A binder for this site on the protein component of ribonuclease P, from an unclassified Nitrospira, has two kinds of chemistry to satisfy. The target's strands expose greasy side chains that need covering, while the arginines around them need acids, hydrogen bonds or water.

The target sequence: MRSHRDIQAVKDHGRRISTALFNLLACKMDHIPSRVGIIVGRRFGNAVRRNRAKRVFRDLVRDSHSGLVSGSGILVFPKRDVLSSSRTDLLQAWKAALARMSLLRPD

The starting design, an acidic minibinder of 94 residues: DEEEEEEFDEEELEQIYMIIQIAEEFFKEMAKRASSEEQIRAIKKLRKMLDKLKLMLEELEENGDEELAEILEGELDEFVDALEEFVEDFLEED

The binder lays helix 1 across the target's Cys27, Met29, Ile39 and Leu75, while helix 3 covers its Phe77 and offers acids to its Arg42 and Arg43. Each candidate is made from the best design so far, the parent, and compared with it. Every structure and every shift in binding here comes from calculation, with nothing measured.

## Candidate 1: Q15I + I19M

On binder helix 1, Gln15 grazes the target strand from Val36 to Ile38, and Ile19 rests on the target's Gly37, Ile39 and Leu75. The candidate is a much poorer predicted binder. Ile15 finds no lasting partner, and Met19 keeps only Ile39. A flexible methionine may fill this spot less well than a compact, branched side chain, though either change could be responsible.

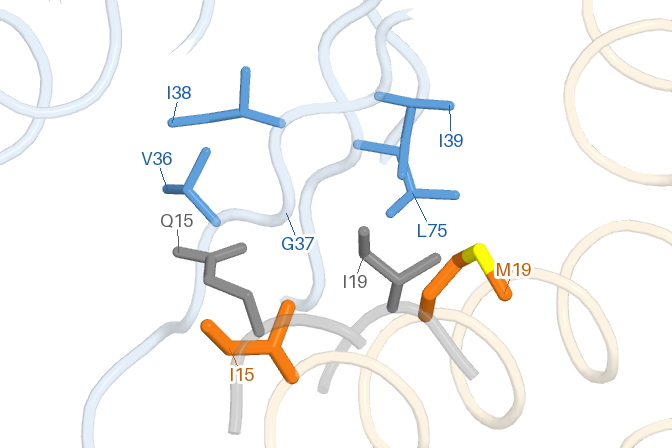
I19M and Q15I near the target's Gly37, Ile39 and Leu75, with old side chains gray, new ones orange and target residues blue. Throughout, dashed lines are the polar contacts of just the one model drawn; some don't hold up in repeat predictions, and the text doesn't count them.

## Candidate 2: F26L + L83Q

The binder's Phe26, on helix 1, covers the target's Gly14, Leu25 and Cys27; Leu83, on helix 3, meets the target's Phe77. This pair scores below the parent. Leu26 trades Gly14 for Leu75, and Gln83 still reaches Phe77. Putting a polar amide against that ring is a plausible cost.

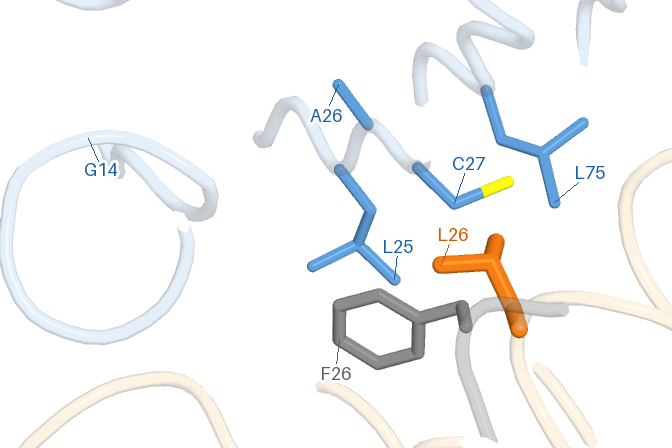
F26L beside the target's Gly14, Leu25, Cys27 and Leu75.

## Candidate 3: I19V + E29V

Ile19 again sits on the target's Gly37, Ile39 and Leu75, while the binder's Glu29 brushes the target's His13. Predicted binding is essentially unchanged, so the parent stays. Val19 lets go of Leu75 but holds the other two, and Val29 settles on His13. A smaller branched residue seems adequate at 19, unless the new contact offsets a loss.

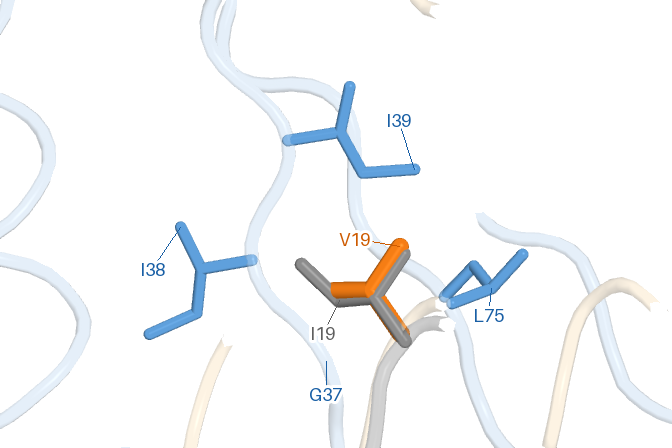
I19V with the target's Gly37, Ile39 and Leu75.

## Candidate 4: Q21Y + D77Q

The binder's Gln21 hydrogen-bonds to the target's Arg35, and Asp77, on helix 3, leans on the target's Arg42. The result scores level with the parent. Tyr21 gives up the hydrogen bond to lie on the target's Met29 and Ile32; Gln77 keeps Arg42 and bonds to the backbone of target Val40. Gains and losses may simply cancel.

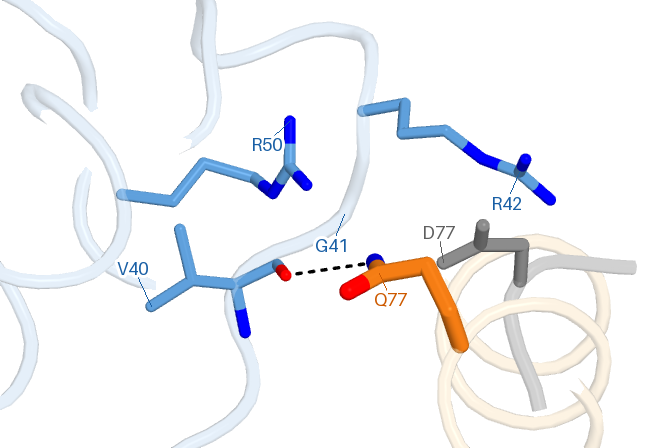
D77Q near the target's Val40 and Arg42.

## Candidate 5: I19F + E25R + D77E

Alongside Ile19 on its hydrophobic patch and Asp77 against the target's Arg42, this changes the binder's Glu25, which lies on the target's Cys27 and Met29. By the model, it is far less likely to bind. Glu77 forms salt bridges with the target's Arg42 and Arg50, and Arg25 bonds to the backbone of its Lys28. But the binder shifts, Phe19 lacks the Gly37 contact, and binder Glu11 parts from target Arg58. The ring may be too bulky, or the added positive charge unwelcome on so basic a target.

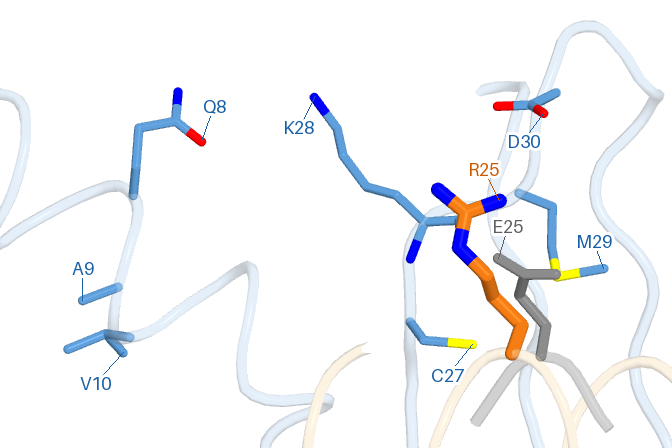
E25R beside the target's Cys27, Lys28 and Met29.

## Candidate 6: Q15F + F26I + E84M

In the parent, Gln15 skims the target strand around Gly37, Phe26 covers the target's Gly14, Leu25 and Cys27, and Glu84 lies on its Phe77. The candidate scores below the parent. Phe15 makes only glancing contact, Ile26 exchanges Gly14 for Leu75, and Met84 adds the target's Val40. Salt bridges from binder Glu11 to Arg58 and binder Glu78 to Arg42 disappear, which may outweigh the extra hydrophobic contact.

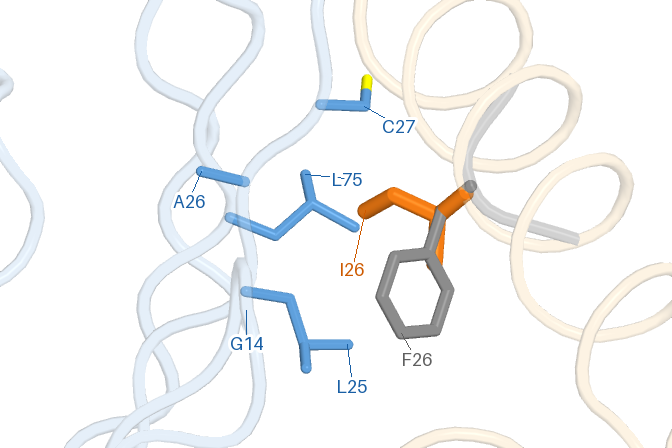
F26I among the target's Gly14, Leu25, Cys27 and Leu75.

## Candidate 7: E29H + E88Q

Two binder acids are replaced: Glu29, just within reach of the target's His13, and Glu88, paired with its Arg43. The prediction hardly moves. His29 grazes the target's Cys27, Gln88 only skims Arg43, and Glu11 loses its bridge to the target's Arg58. Neither lost salt bridge appears essential, perhaps because water competes well for exposed charges.

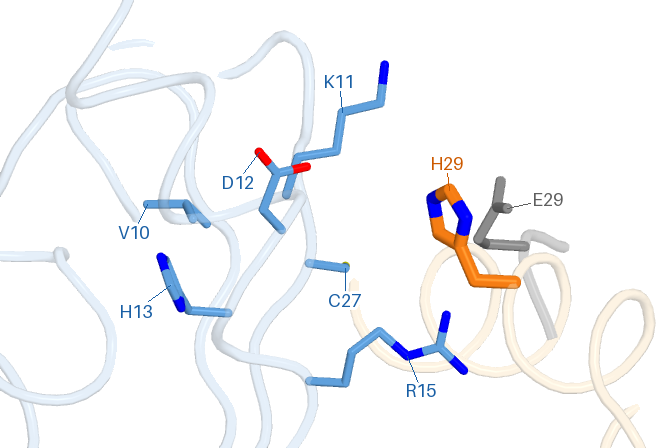
E29H near the target's His13 and Cys27.

## Candidate 8: E25Q + L83Y

The binder's Glu25 lies across the target's Cys27 and Met29, and Leu83 touches its Phe77. These changes give a much poorer predicted binder. The binder moves, Gln25 retains only Met29, and Tyr83 leaves Phe77 for the target's Leu25 and Leu75. The large ring may force the move, although both replacements of Glu25 also come in candidates that fall sharply.

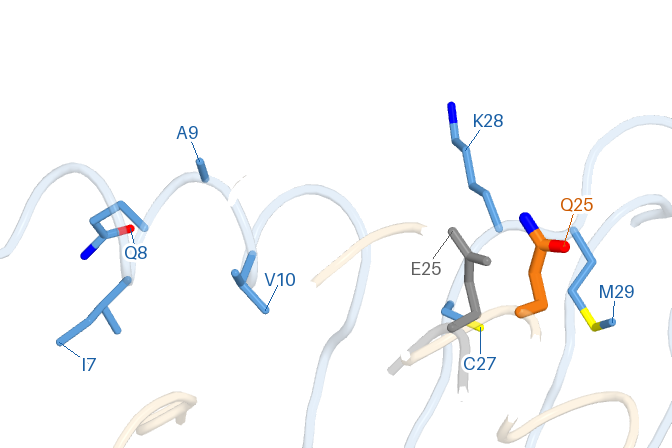
E25Q with the target's Cys27 and Met29.

## Candidate 9: Q15E + F26I + F90L

Gln15 is in loose contact with the target's Val36 to Ile38, Phe26 covers its Gly14, Leu25 and Cys27, and Phe90, on helix 3, has no consistent partner. This is a better predicted binder, and it becomes the parent.

The binder resettles, with Glu15 taking over the target's Arg58 from Glu11. Ile26 lies on the target's Leu25, Cys27 and Leu75, Leu90 reaches its Arg16, and binder Met30 gains Leu25. F26I also appears in the poorer candidate 6, so it does not guarantee a gain. An acid at 15 plausibly suits the nearby arginine better than the hydrophobic residues tried there, but none of the three changes is isolated.

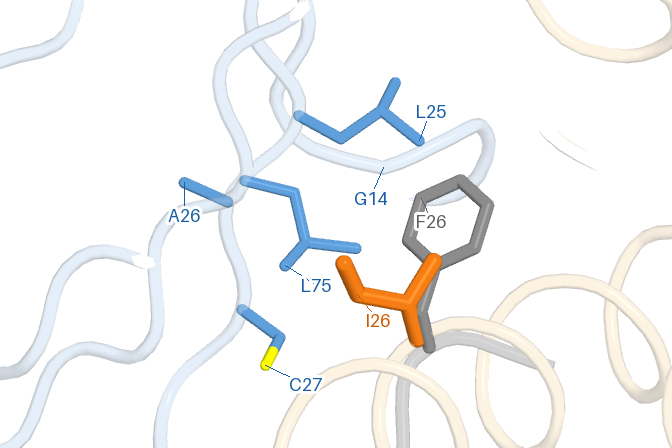
F26I against the target's Leu25, Cys27 and Leu75.

## Candidate 10: V80I + E85D

Both changes fall on helix 3, where Val80 sits on the target's Ile39 and Glu85 brushes its Arg43. The candidate scores far below the new parent. Ile80 adds the target's Phe77 and Asp85 has no regular contact, but the binder shifts and its Asp81 loses both packing and a backbone hydrogen bond with the target's Arg42. The extra carbon may crowd the interface; aspartate also favors a helix less than glutamate does.

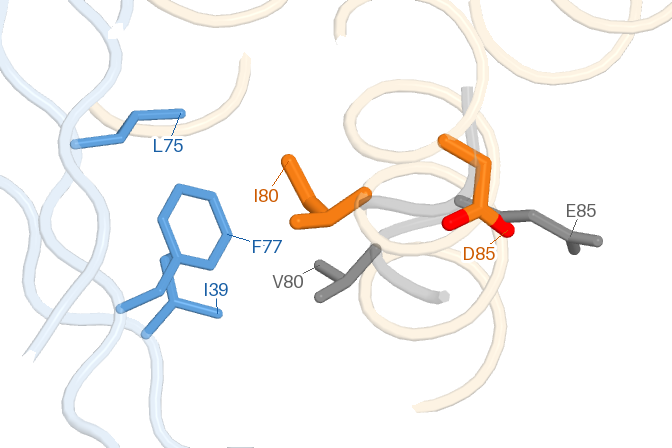
V80I and E85D with the target's Ile39, Leu75 and Phe77, the old binder laid onto the new pose.

## Candidate 11: R33E + E75A + V80S

The binder's Arg33 grazes the target's His13, Glu75 has no steady partner, and Val80 rests on the target's Ile39. By the model, binding is about as likely as before. Glu33 brushes the target's Asp12, Ala75 stays clear, and Ser80 touches Ile39 only lightly. Position 80 may tolerate shrinking more readily than growing.

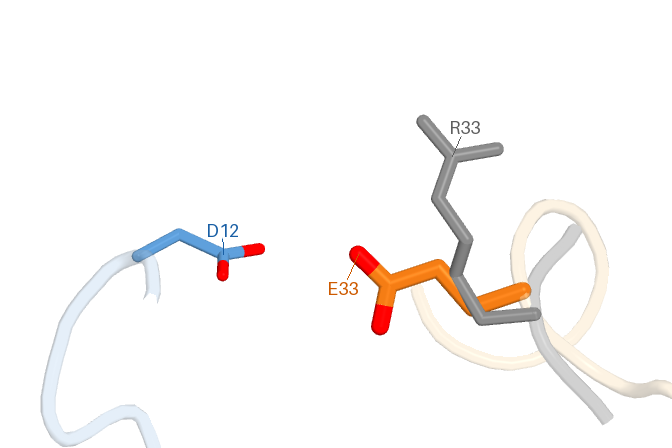
R33E near the target's Asp12.

## Candidate 12: E84V + L91M

On helix 3, Glu84 now hydrogen-bonds to the backbone of the target's Gly41, and Leu91 lies on the target's Arg16, Ser18 and Asn23. The pair scores above the parent and replaces it. Val84 rests on the target's Phe77, Met91 extends its contacts to the target's Ile17, and the binder's terminal Asp94 pairs with Arg16. Valine is a natural neighbor for an aromatic ring, and the longer methionine can follow the strand, so either or both may supply the gain.

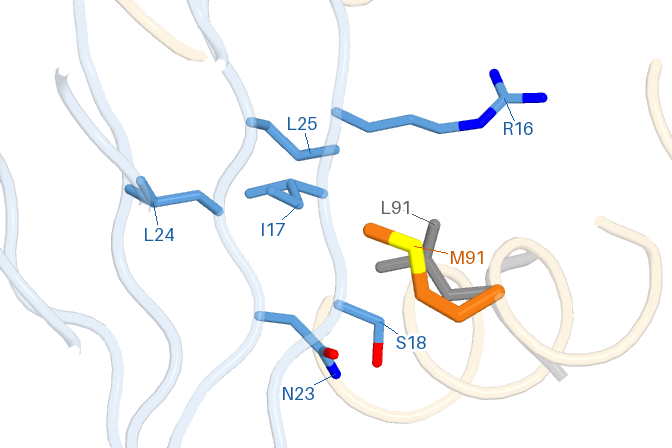
L91M along the target's Arg16, Ile17, Ser18 and Asn23.

## Candidate 13: D1H + F8L + L83M

The binder's Asp1 and Phe8 are loop residues with no lasting hold on the target, whereas Leu83 touches its Phe77. The candidate ties with the parent. His1 and Leu8 remain free, and Met83 lies on the target's Ile39 instead. Unlike the glutamine and tyrosine tried here, methionine is both nonpolar and close to leucine in size, which may be why it is tolerated.

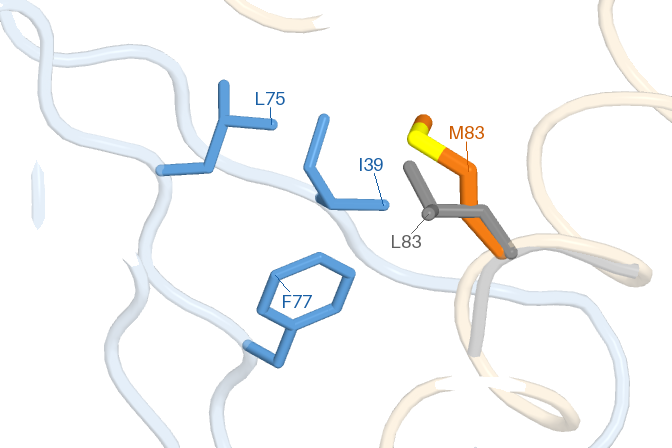
L83M among the target's Ile39, Leu75 and Phe77.

## Candidate 14: M18I + E88D + D94Q

The binder's Met18 lies on the target's Arg35 and Val36, while Glu88 and Asp94 form salt bridges with its Arg43 and Arg16, respectively. The changes make it far less likely to bind, by the model. Ile18 keeps only Arg35, Gln94 disengages, and Asp88 switches to Arg16 as the binder shifts and loses contacts on both helices. Since glutamine at 88 was tolerated in an earlier parent, the move seems a likelier cause than the loss of Arg43 alone.

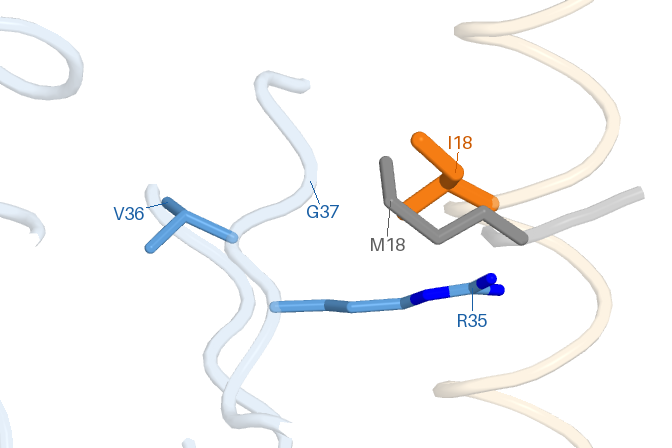
M18I beside the target's Arg35 and Val36.

## Candidate 15: M30Y + R33E + D94Q

The binder's Met30 touches the target's Leu25, Arg33 sits near the like charge of its Arg15, and Asp94 pairs with its Arg16. Predicted binding holds about steady. Tyr30 and Gln94 make only light contacts, and Glu33 has no stable partner. Relief of repulsion might balance the losses, or these peripheral positions may matter little.

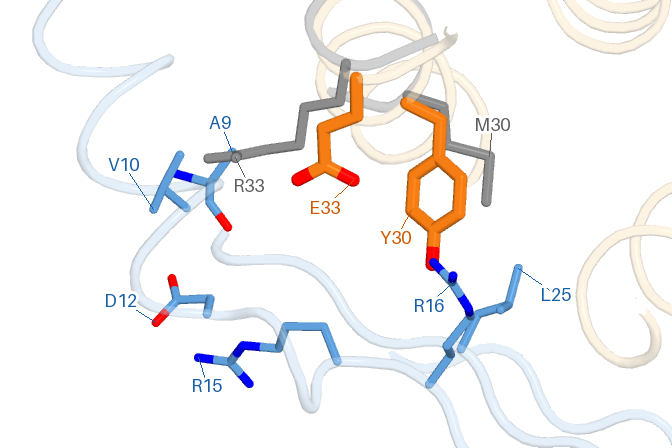
R33E and M30Y near the target's Arg15, Arg16 and Leu25.

## Candidate 16: M18I + R33E

Met18, on the target's Arg35 and Val36, now changes together with Arg33, near its Arg15. This scores much the same as the parent. Ile18 again keeps only Arg35, binder Ile22 picks up Val36, and Glu33 grazes the target's His13. With M18I tolerated here and D94Q in candidate 15, suspicion for candidate 14 falls on E88D or on the combination.

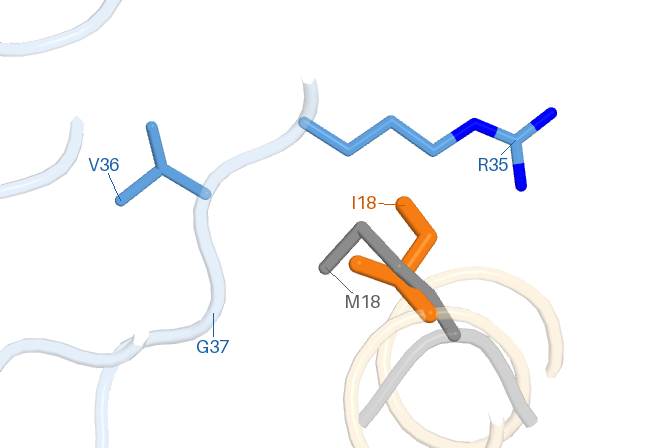
M18I with the target's Arg35 and Val36.

## Candidate 17: M30Y + L76Y

The binder's Met30 rests on the target's Leu25, and Leu76, on helix 3, has no regular contact. The candidate is neither a better nor a poorer predicted binder. Tyr30 hydrogen-bonds to the target's Arg16, and Tyr76 just reaches its Ile39. Both rings probably bury too little surface to help.

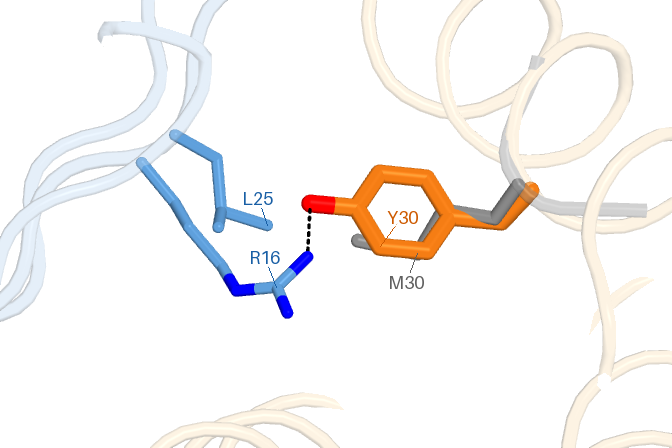
M30Y near the target's Arg16 and Leu25.

## The resulting design

The best design overall is candidate 12, carrying Q15E + F26I + F90L and E84V + L91M. It is a far better predicted binder than the start, and its interface is modelled with confidence.

Its sequence: DEEEEEEFDEEELEEIYMIIQIAEEIFKEMAKRASSEEQIRAIKKLRKMLDKLKLMLEELEENGDEELAEILEGELDEFVDALVEFVEDLMEED

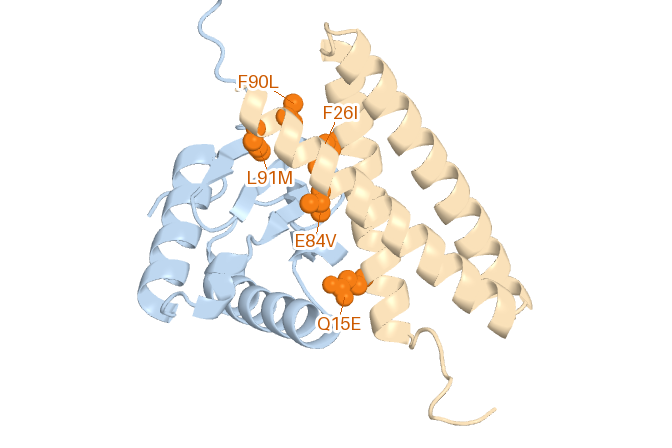
The whole final complex, target pale blue and binder pale orange, with side chains that differ from the start as orange spheres.

## What this target wants

The predictions favor two helices that cover the target's strands with medium-sized nonpolar side chains. On helix 1, binder Ile19 meets Ile39, Ile22 spans Met29 and Gly73 to Leu75, and Ile26 covers Leu25, Cys27 and Leu75. On helix 3, binder Val80 meets Ile39, Leu83, Val84 and Val87 gather on Phe77, and Leu90 and Met91 lie along the strand bearing Arg16.

Around that core, the favored design sets acids against arginines: binder Glu15 with the target's Arg58, Glu78 and Asp81 with Arg42, Glu88 with Arg43, and Asp94 with Arg16. The last two bridges appear dispensable. Binder Ile22, Glu78, Asp81 and Val87 are never varied, so their importance rests on contacts alone.

Since changes always come in groups, the warnings are inferences. The predictions disfavor candidates with methionine or phenylalanine at binder position 19, a hydrophobic residue at 15, a replacement for Glu25, isoleucine at 80, glutamine or tyrosine at 83, or aspartate at 85 or 88. An added contact or salt bridge seems worthwhile only if both helices stay well seated on the target.